# Designing a minibinder against ribosomal protein uL1

The target is large ribosomal subunit protein uL1 from Methanothermococcus thermolithotrophicus.

Target sequence: MDRENILKAVKEARSLAKPRNFTQSLDLIINLKELDLSRPENRLKEQVVLPNGRGKEPKIAVIAKGDLAAQAEEMGLTVIRQDELEELGKNKKMAKKIANEHDFFIAQADMMPLVGKTLGPVLGPRGKMPQPVPANANLTPLVERLKKTVLINTRDKPLFHVLVGNEKMSDEELAENIEAILNTVSRKYEKGLYHVKSAYTKLTMGPPAQIEK

Starting binder sequence: DEEEILNLTIEFYFYVVEDEYGVKLSEEQKKKLREKFKEKFYKIDVVLTPNQMYELFEETYIELFLN

Modelled complex:
């Protein structure tokens, strides 16, 4: 898949979508082939930094106490404190809801064992392993990086959907983001992009456009 | 300190592996897994993402106990 075919698909995806009252996200859809996903080394659970940003703010949860919790709250992030974490450990339905609603998790390092006991079973399968940080961490550099980051997760099927931008970004910016995802897939597997069966891009409310090989 | 953060993160990883594989690790198994994982982790010269770190831990578990 070269830049020309990616650009063609991006342009097609735009032309197929109708104007909306809101800015639509652009997604990339990748179907994989000839991979045994029962083996952990073949599963794709990767964070990818998009060179031109996500186009949509991620939802970040910070599991913390004390000064770190106060810092996270001041930054407008979701904060999960110890008593809330303990309650989530007793309520699997709510734990799954929190795991689904947030794109990324950060955890104060001395709370990591409790996080493992309470949220580990829901975060692990979702590929949302928390970034551990010390109690005195400055969260700003990590949060700024996560604002440009997307998660690729195949889970149990050789398929993933991932955000690569929004319709206000240029075709070139979107193509560079798509290339970042394809490069991550290529580096994951010894045979590279051979394992890509098909690739599509689409706007939120639009039909898919195929990216030709 | 980074060693202490790593040890706390490994405690998290024990819970995830136990749940995923439906097992309860003995203290001897945990000791062996921790030692082997740290050996592999310290040979890596790039920054790993949280999921890449867990993937390395899971591969270590499989090598030690399932192969």
């Amino acid at each position: 898949m070269d830049r020309e075919n990616i650009l063609k698909a991006v342009k097609e995806a735009r032309s197929l979508a109708k104007p909306r009252n809101f800015t639509q996200s652009l997604d990339l859809i990748i179907n994989l082939k000839e991979l045994d996903l029962s083996r952990p080394e073949n599963r794709l659970k990767e964070q990818v930094v998009l060179p031109n940003g996500r186009g949509k703010e991620p939802k970040i949860a910070v599991i913390a106490k004390g000064d770190l919790a106060a810092q996270a709250e001041e930054m407008g992030l979701t904060v999960i404190r110890q008593d809330e974490l303990e309650e989530l450990g007793k309520n699997k339905k709510m734990a799954k809801k929190i795991a689904n609603e947030h794109d990324f998790f950060i955890a104060q390092a001395d709370m990591m064992p409790l996080v493992g006991k309470t949220l580990g079973p829901v975060l692990g399968p979702r590929g949302k392993m928390p970034q551990p940080v010390p109690a005195n961490a400055n969260l700003t550099p990590l949060v700024e990086r996560l604002k440009k980051t997307v998660l690729i997760n195949t889970r149990d099927k050789p398929l993933f959907h991932v955000l690569v931008g929004n319709e206000k970004m240029s075709d070139e910016e979107l193509a560079e983001n798509i290339e970042a995802i394809l490069n991550t897939v290529s580096r994951k597997y010894e045979k590279g992009l051979y394992h890509v069966k098909s690739a599509y891009t689409k706007l939120t409310m639009g039909p898919p456009a195929q990216i030709e090989k | 300190d980074e060693e202490e953060i790593l040890n706390l993160t490994i405690e998290f990883y024990f819970y995830v592996v136990e749940d995923e594989y439906g097992v309860k690790l003995s203290e001897e198994q945990k000791k062996k897994l921790r030692e082997k994982f740290k050996e592999k982790f310290y040979k890596i010269d790039v920054v790993l993402t949280p999921n890449q770190m867990y993937e390395l831990f899971e591969e270590t578990y499989i090598e030690l106990f399932l192969n």

Every structure and binding effect described here is predicted by computation, not measured.

1. The first candidate is Pro50Gln in helix 3 of the binder, where the proline rests against the target's Met129, Pro130 and Gln131. In silico it ties with the starting design, which remains the baseline. Glutamine trades those contacts for target Pro132, and binder Asn51 gains a hydrogen bond to the backbone of target Lys45. A few other contacts drop away, so gains and losses may cancel.

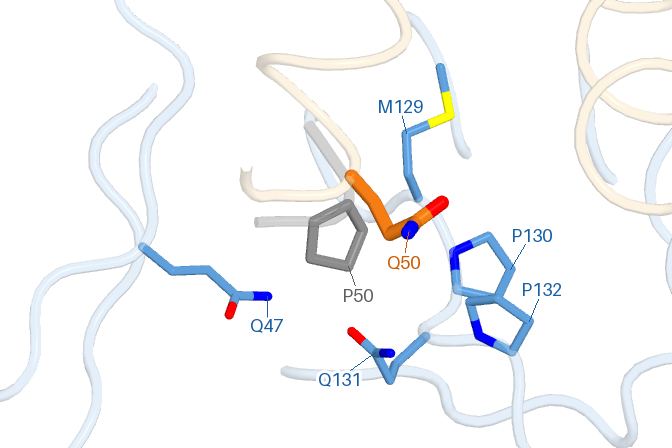
Pro50Gln, with the old side chain in gray, the new one in orange, and target residues Gln47 and Met129 to Pro132 in blue. Here and below, any dashes link polar atoms that lie close in one sampled model; the discussion ignores those that don't recur across predictions.

2. Asp19Tyr replaces a helix 1 carboxylate that lies against target Pro121. This candidate outperforms the baseline in silico and takes its place. Tyrosine touches the same proline, so the difference probably lies in the quality of the contact: an aromatic face can stack on a proline ring, which offers little to a charged group.

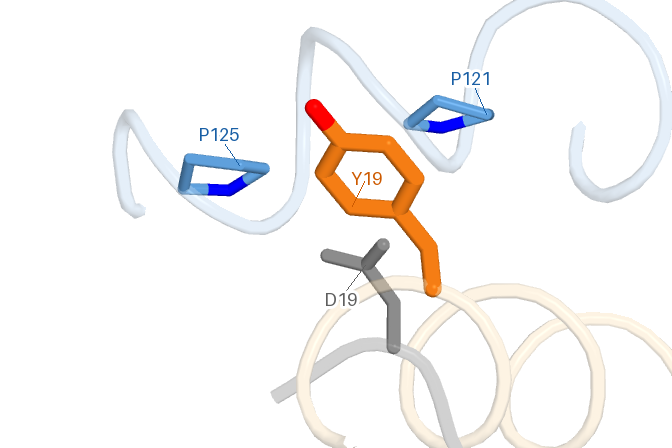
Asp19Tyr beside target Pro121 and Pro125.

3. Phe12Val changes the helix 1 residue that sits among target Met112, Val115, Gly116, Met129 and Pro130. It underperforms by a wide margin in silico, and Phe12 stays. The binder can no longer be placed reliably on the target, so there are no new contacts to interpret. Valine is probably too short to fill this hydrophobic patch.

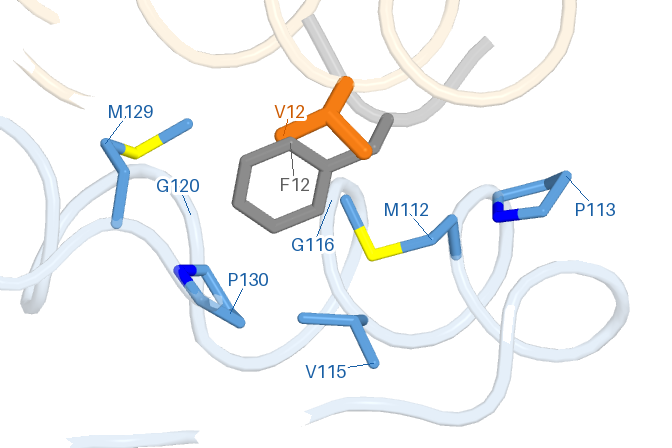
Phe12Val among target residues including Met112, Val115, Gly116, Met129 and Pro130.

4. Tyr19Leu swaps the ring on target Pro121 for an aliphatic side chain. The candidate heavily underperforms in silico and is dropped. Its modelled position on the target is uncertain. Since even aspartate is tolerated here, hydrophobicity alone is unlikely to explain the benefit of tyrosine; its flat shape or polar tip may matter.

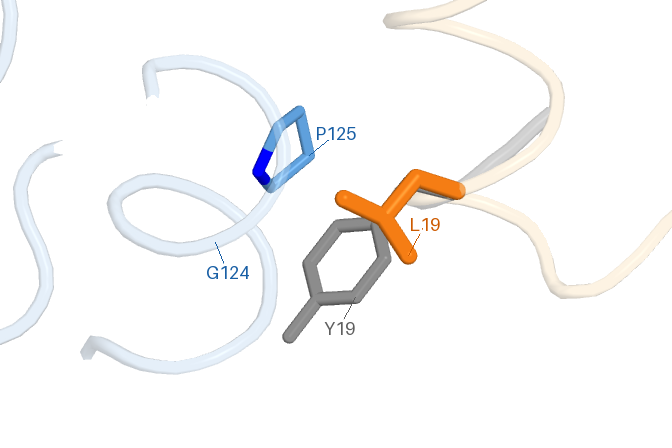
Tyr19Leu near target Gly124 and Pro125, with the old binder laid onto the new pose.

5. Next is Thr9Tyr, at a helix 1 position touching target Met112. Here the computed result falls far below the baseline, so threonine is retained. Tyrosine keeps Met112 and reaches target Pro132, but binder Ile5 loses its contacts with target Ala109, Pro132 and Pro134. The bulky ring seems to pry the start of the helix off the surface.

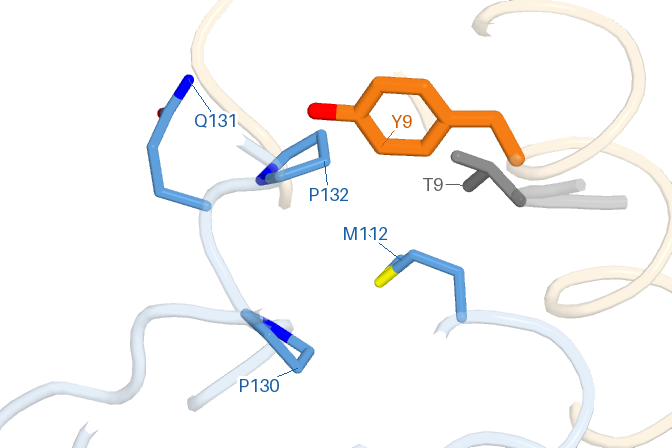
Thr9Tyr with target Met112, Pro130, Gln131 and Pro132.

6. Leu8Tyr+Gln52Arg alters both interface helices. Binder Leu8 lies on target Ala109, Asp110 and Pro113, while binder Gln52 hydrogen-bonds to target Glu46. The pair outperforms in silico, and both mutations are carried forward. Tyr8 keeps leucine's partners, Arg52 leans on Glu46 without a modelled salt bridge, and binder Thr9 loosens from target Met112. A broader ring on the proline or a positive charge near the glutamate could help, but this candidate cannot separate them.

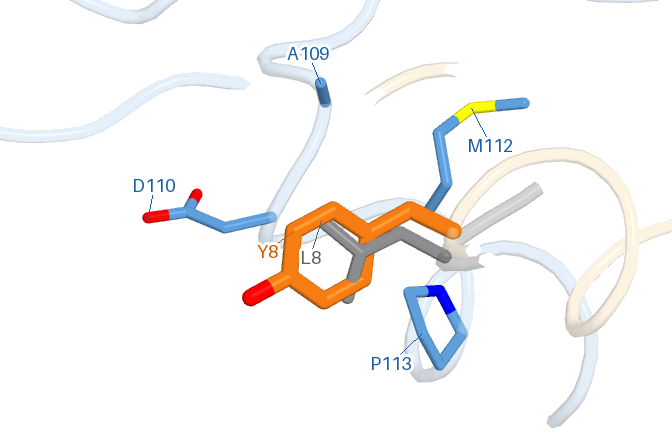
Leu8Tyr with target Ala109, Asp110, Met112 and Pro113.

7. Val17Ile enlarges a helix 1 residue that has no lasting contact with the target. It slightly outperforms in silico and joins the baseline. Isoleucine also stays off the target, so contacts do not explain the gain. Better packing within the binder, or isoleucine's greater helix propensity, is a possibility.

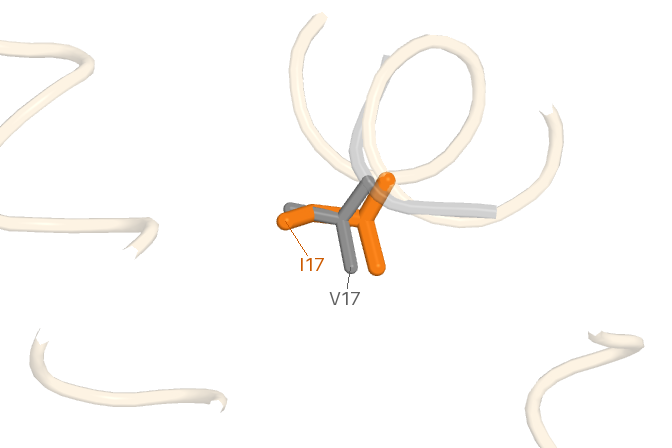
Val17Ile, with no target residue close enough to draw.

8. Lys32Glu reverses a charge on binder helix 2, away from the interface. The computed outcome is essentially unchanged, and the baseline keeps lysine. Glutamate does not engage the target either, which probably explains the indifference. A contact appears between binder Thr49 and target Glu46 without evident benefit.

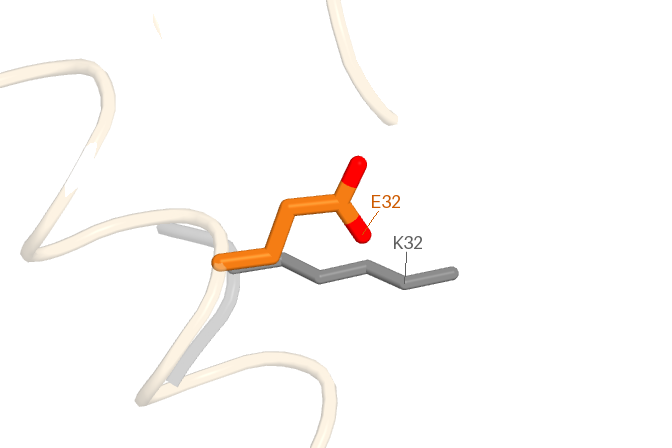
Lys32Glu, with no target residue within drawing range.

9. Glu59Leu removes a helix 3 charge that has no stable partner on the target. By a small margin it outperforms in silico, becoming the baseline. Leucine only grazes target Pro40 and Glu41. The gain may come from taking a negative charge away from Glu41 or from offering a little nonpolar surface to the proline.

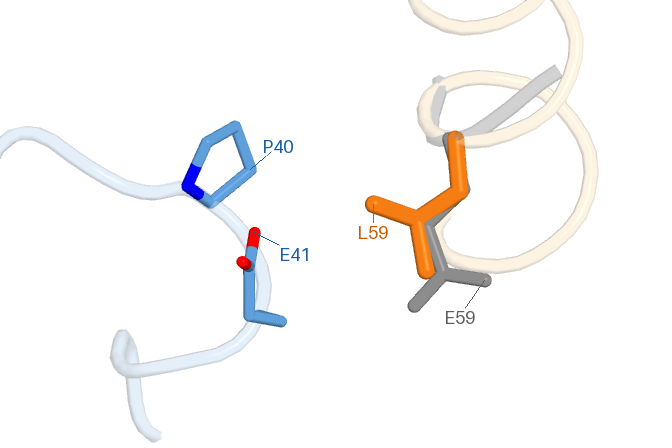
Glu59Leu next to target Pro40 and Glu41.

10. Pro50Ile returns to the binder proline on target Met129, Pro130 and Gln131. The candidate comes out level in silico and is not adopted. Isoleucine contacts target Met129 and Pro132, while other contacts reshuffle: binder Tyr13 gains target Met129, for instance, and binder Arg52 loses target Glu46. With glutamine also neutral, this position looks permissive.

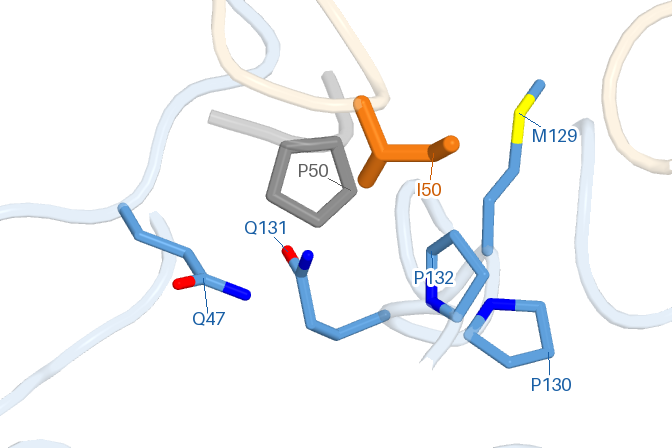
Pro50Ile with target Gln47 and Met129 to Pro132.

11. Thr9Val replaces a hydroxyl with a methyl on a residue that now only brushes target Met112 and Pro132. It underperforms slightly in silico, so Thr9 remains. Valine settles onto Pro132 as binder Ile5 loses that contact, and binder Glu20 loses its salt bridge to target Arg43, despite some added packing elsewhere. As with tyrosine, position 9 may be competing with Ile5 for the same proline.

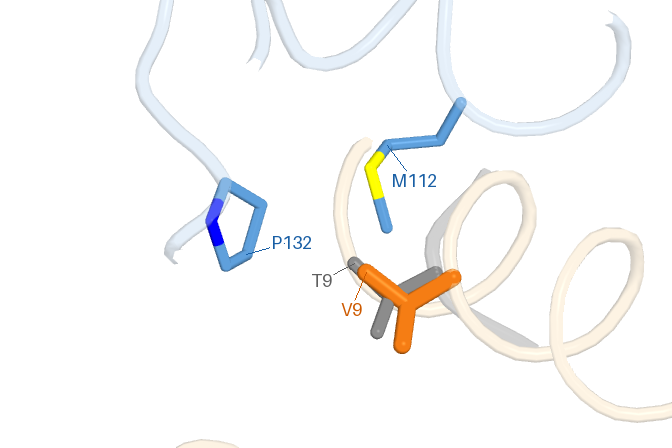
Thr9Val beside target Met112 and Pro132.

12. Tyr8Leu restores the original residue where tyrosine covers target Ala109, Asp110 and Pro113. In silico it matches the baseline, which keeps Tyr8. Leucine has the same partners, and binder Glu20 switches its salt bridge from target Arg43 to Lys45. The tie suggests that Gln52Arg supplies the gain in candidate 6, although the baseline has since changed at other positions.

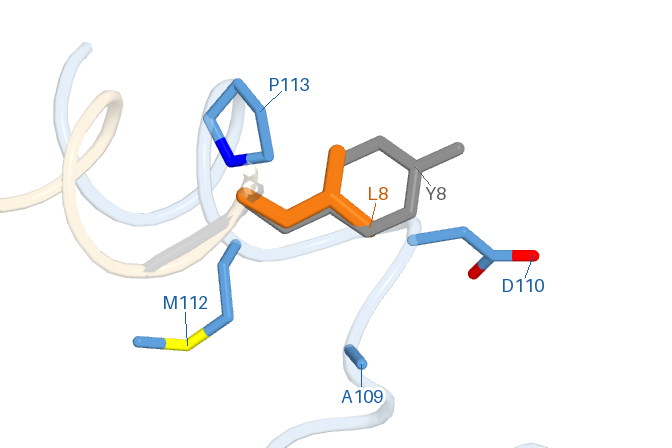
Tyr8Leu against target Ala109, Asp110, Met112 and Pro113.

13. Phe12Ile+Tyr15Met exchanges two helix 1 aromatics: Phe12 in the patch around target Met112 and Met129, and Tyr15 over target Gly116 and Lys117. This combination underperforms severely in silico and is discarded. No dependable arrangement of the complex emerges. Given Phe12Val, a beta-branched residue at position 12 is a plausible cause, but the methionine's share is unknown.

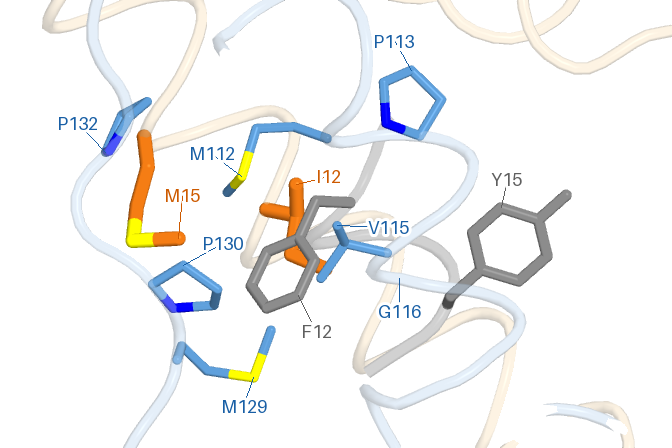
Phe12Ile+Tyr15Met with target residues including Met112, Val115, Gly116 and Met129.

14. Phe12Leu+Glu55Arg changes that same phenylalanine along with the helix 3 glutamate that forms a salt bridge to target Lys188. The candidate underperforms in silico, and neither mutation is kept. Leucine preserves all of the ring's partners. Arginine gives up the salt bridge, hydrogen-bonds to the backbone of target Pro40 and comes close to the positive charge of target Lys45, while binder Glu58 and Ile62 lose Pro40. Charge repulsion, a less well filled patch, or both could be responsible.

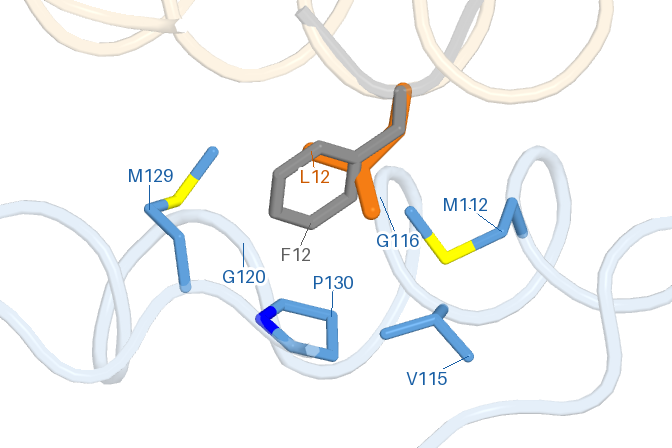
Phe12Leu amid target Met112, Val115, Gly116, Gly120, Met129 and Pro130.

15. Arg34Lys exchanges basic residues at a helix 2 site clear of the target. The prediction hardly moves, so arginine stays. Lysine likewise finds no target partner. Binder Tyr13 and Val16 gain contact with target Met129, while the salt bridge from binder Glu20 to target Arg43 disappears, suggesting that these contacts can come and go at little cost.

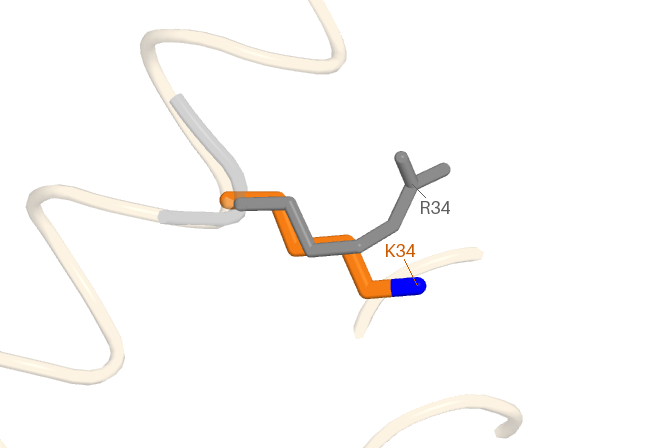
Arg34Lys, with no target residue near enough to show.

16. Asn51Lys changes a helix 3 residue that lies against target Lys45 and hydrogen-bonds to the backbone of target Gly127. In silico it underperforms by a large margin, leaving the baseline as it is. Lysine loses both contacts and ends up near target Arg155, a like charge. The binder's salt bridges to target Arg43 and Lys188 also vanish. A long cation probably cannot replace the short amide in these basic surroundings, and the interface shifts.

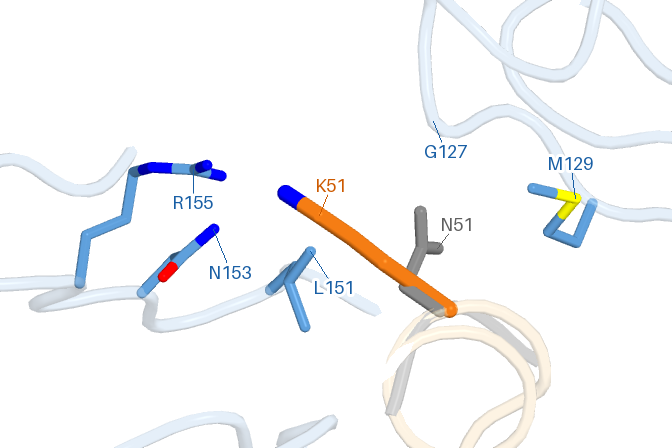
Asn51Lys with target Gly127, Met129, Leu151, Asn153 and Arg155, the old binder laid onto the new pose.

17. Tyr15Trp enlarges the ring lying across target Gly116 and Lys117. The computed outcome is on a par with the baseline, and tyrosine is kept. Tryptophan has the same partners, while binder Val16 gains target Gly120 and binder Tyr19 gains target Pro125. Tyrosine probably already covers the useful surface here.

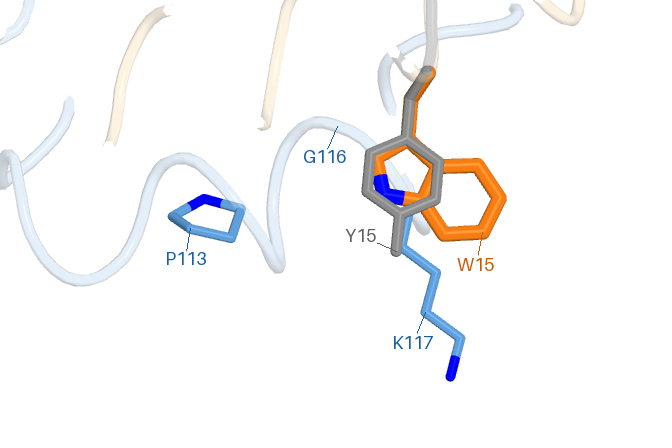
Tyr15Trp over target Pro113, Gly116 and Lys117.

The best design overall is candidate 9, which carries Leu8Tyr+Val17Ile+Asp19Tyr+Gln52Arg+Glu59Leu. It far outperforms the starting design in silico, and its interface is predicted with confidence.

Final binder sequence: DEEEILNYTIEFYFYVIEYEYGVKLSEEQKKKLREKFKEKFYKIDVVLTPNRMYELFELTYIELFLN

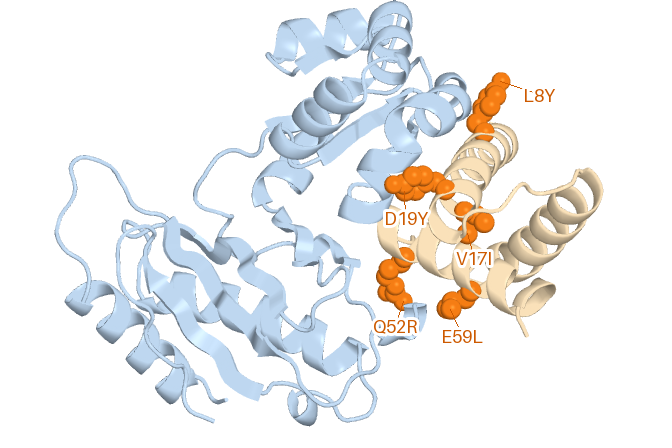
The whole final complex, with the target in pale blue, the binder in pale orange, and side chains that differ from the start as orange spheres.

The predictions favor a binder whose helix 1 lays large nonpolar and aromatic side chains over the target's prolines, glycines and methionines. Binder Phe12 appears to be the anchor between target Met112 and Met129: every candidate replacing it does worse, though only valine is tested alone. Binder position 19 prefers tyrosine against target Pro121 over aspartate and especially leucine. Position 8 accepts leucine or tyrosine, and position 15 tyrosine or tryptophan. Threonine does best of the residues tried at position 9, probably because it leaves binder Ile5 room on target Pro132.

On helix 3, the predictions favor matched polar groups: binder Asn51 at the backbone of target Gly127, probably Arg52 beside target Glu46, and, on less direct evidence, Glu55 paired with target Lys188. Binder Tyr54 rests on target Met129, and binder Glu58 and Ile62 on target Pro40, though their importance is untested. Binder position 50 is tolerant, Leu59 and helix 1's Ile17 bring small computed gains, and the helix 2 mutations make no real difference.

For predicted binding, the things to avoid are a small branched residue at binder position 12, leucine at 19, a bulky ring at 9, and a positive charge at 51 and possibly 55.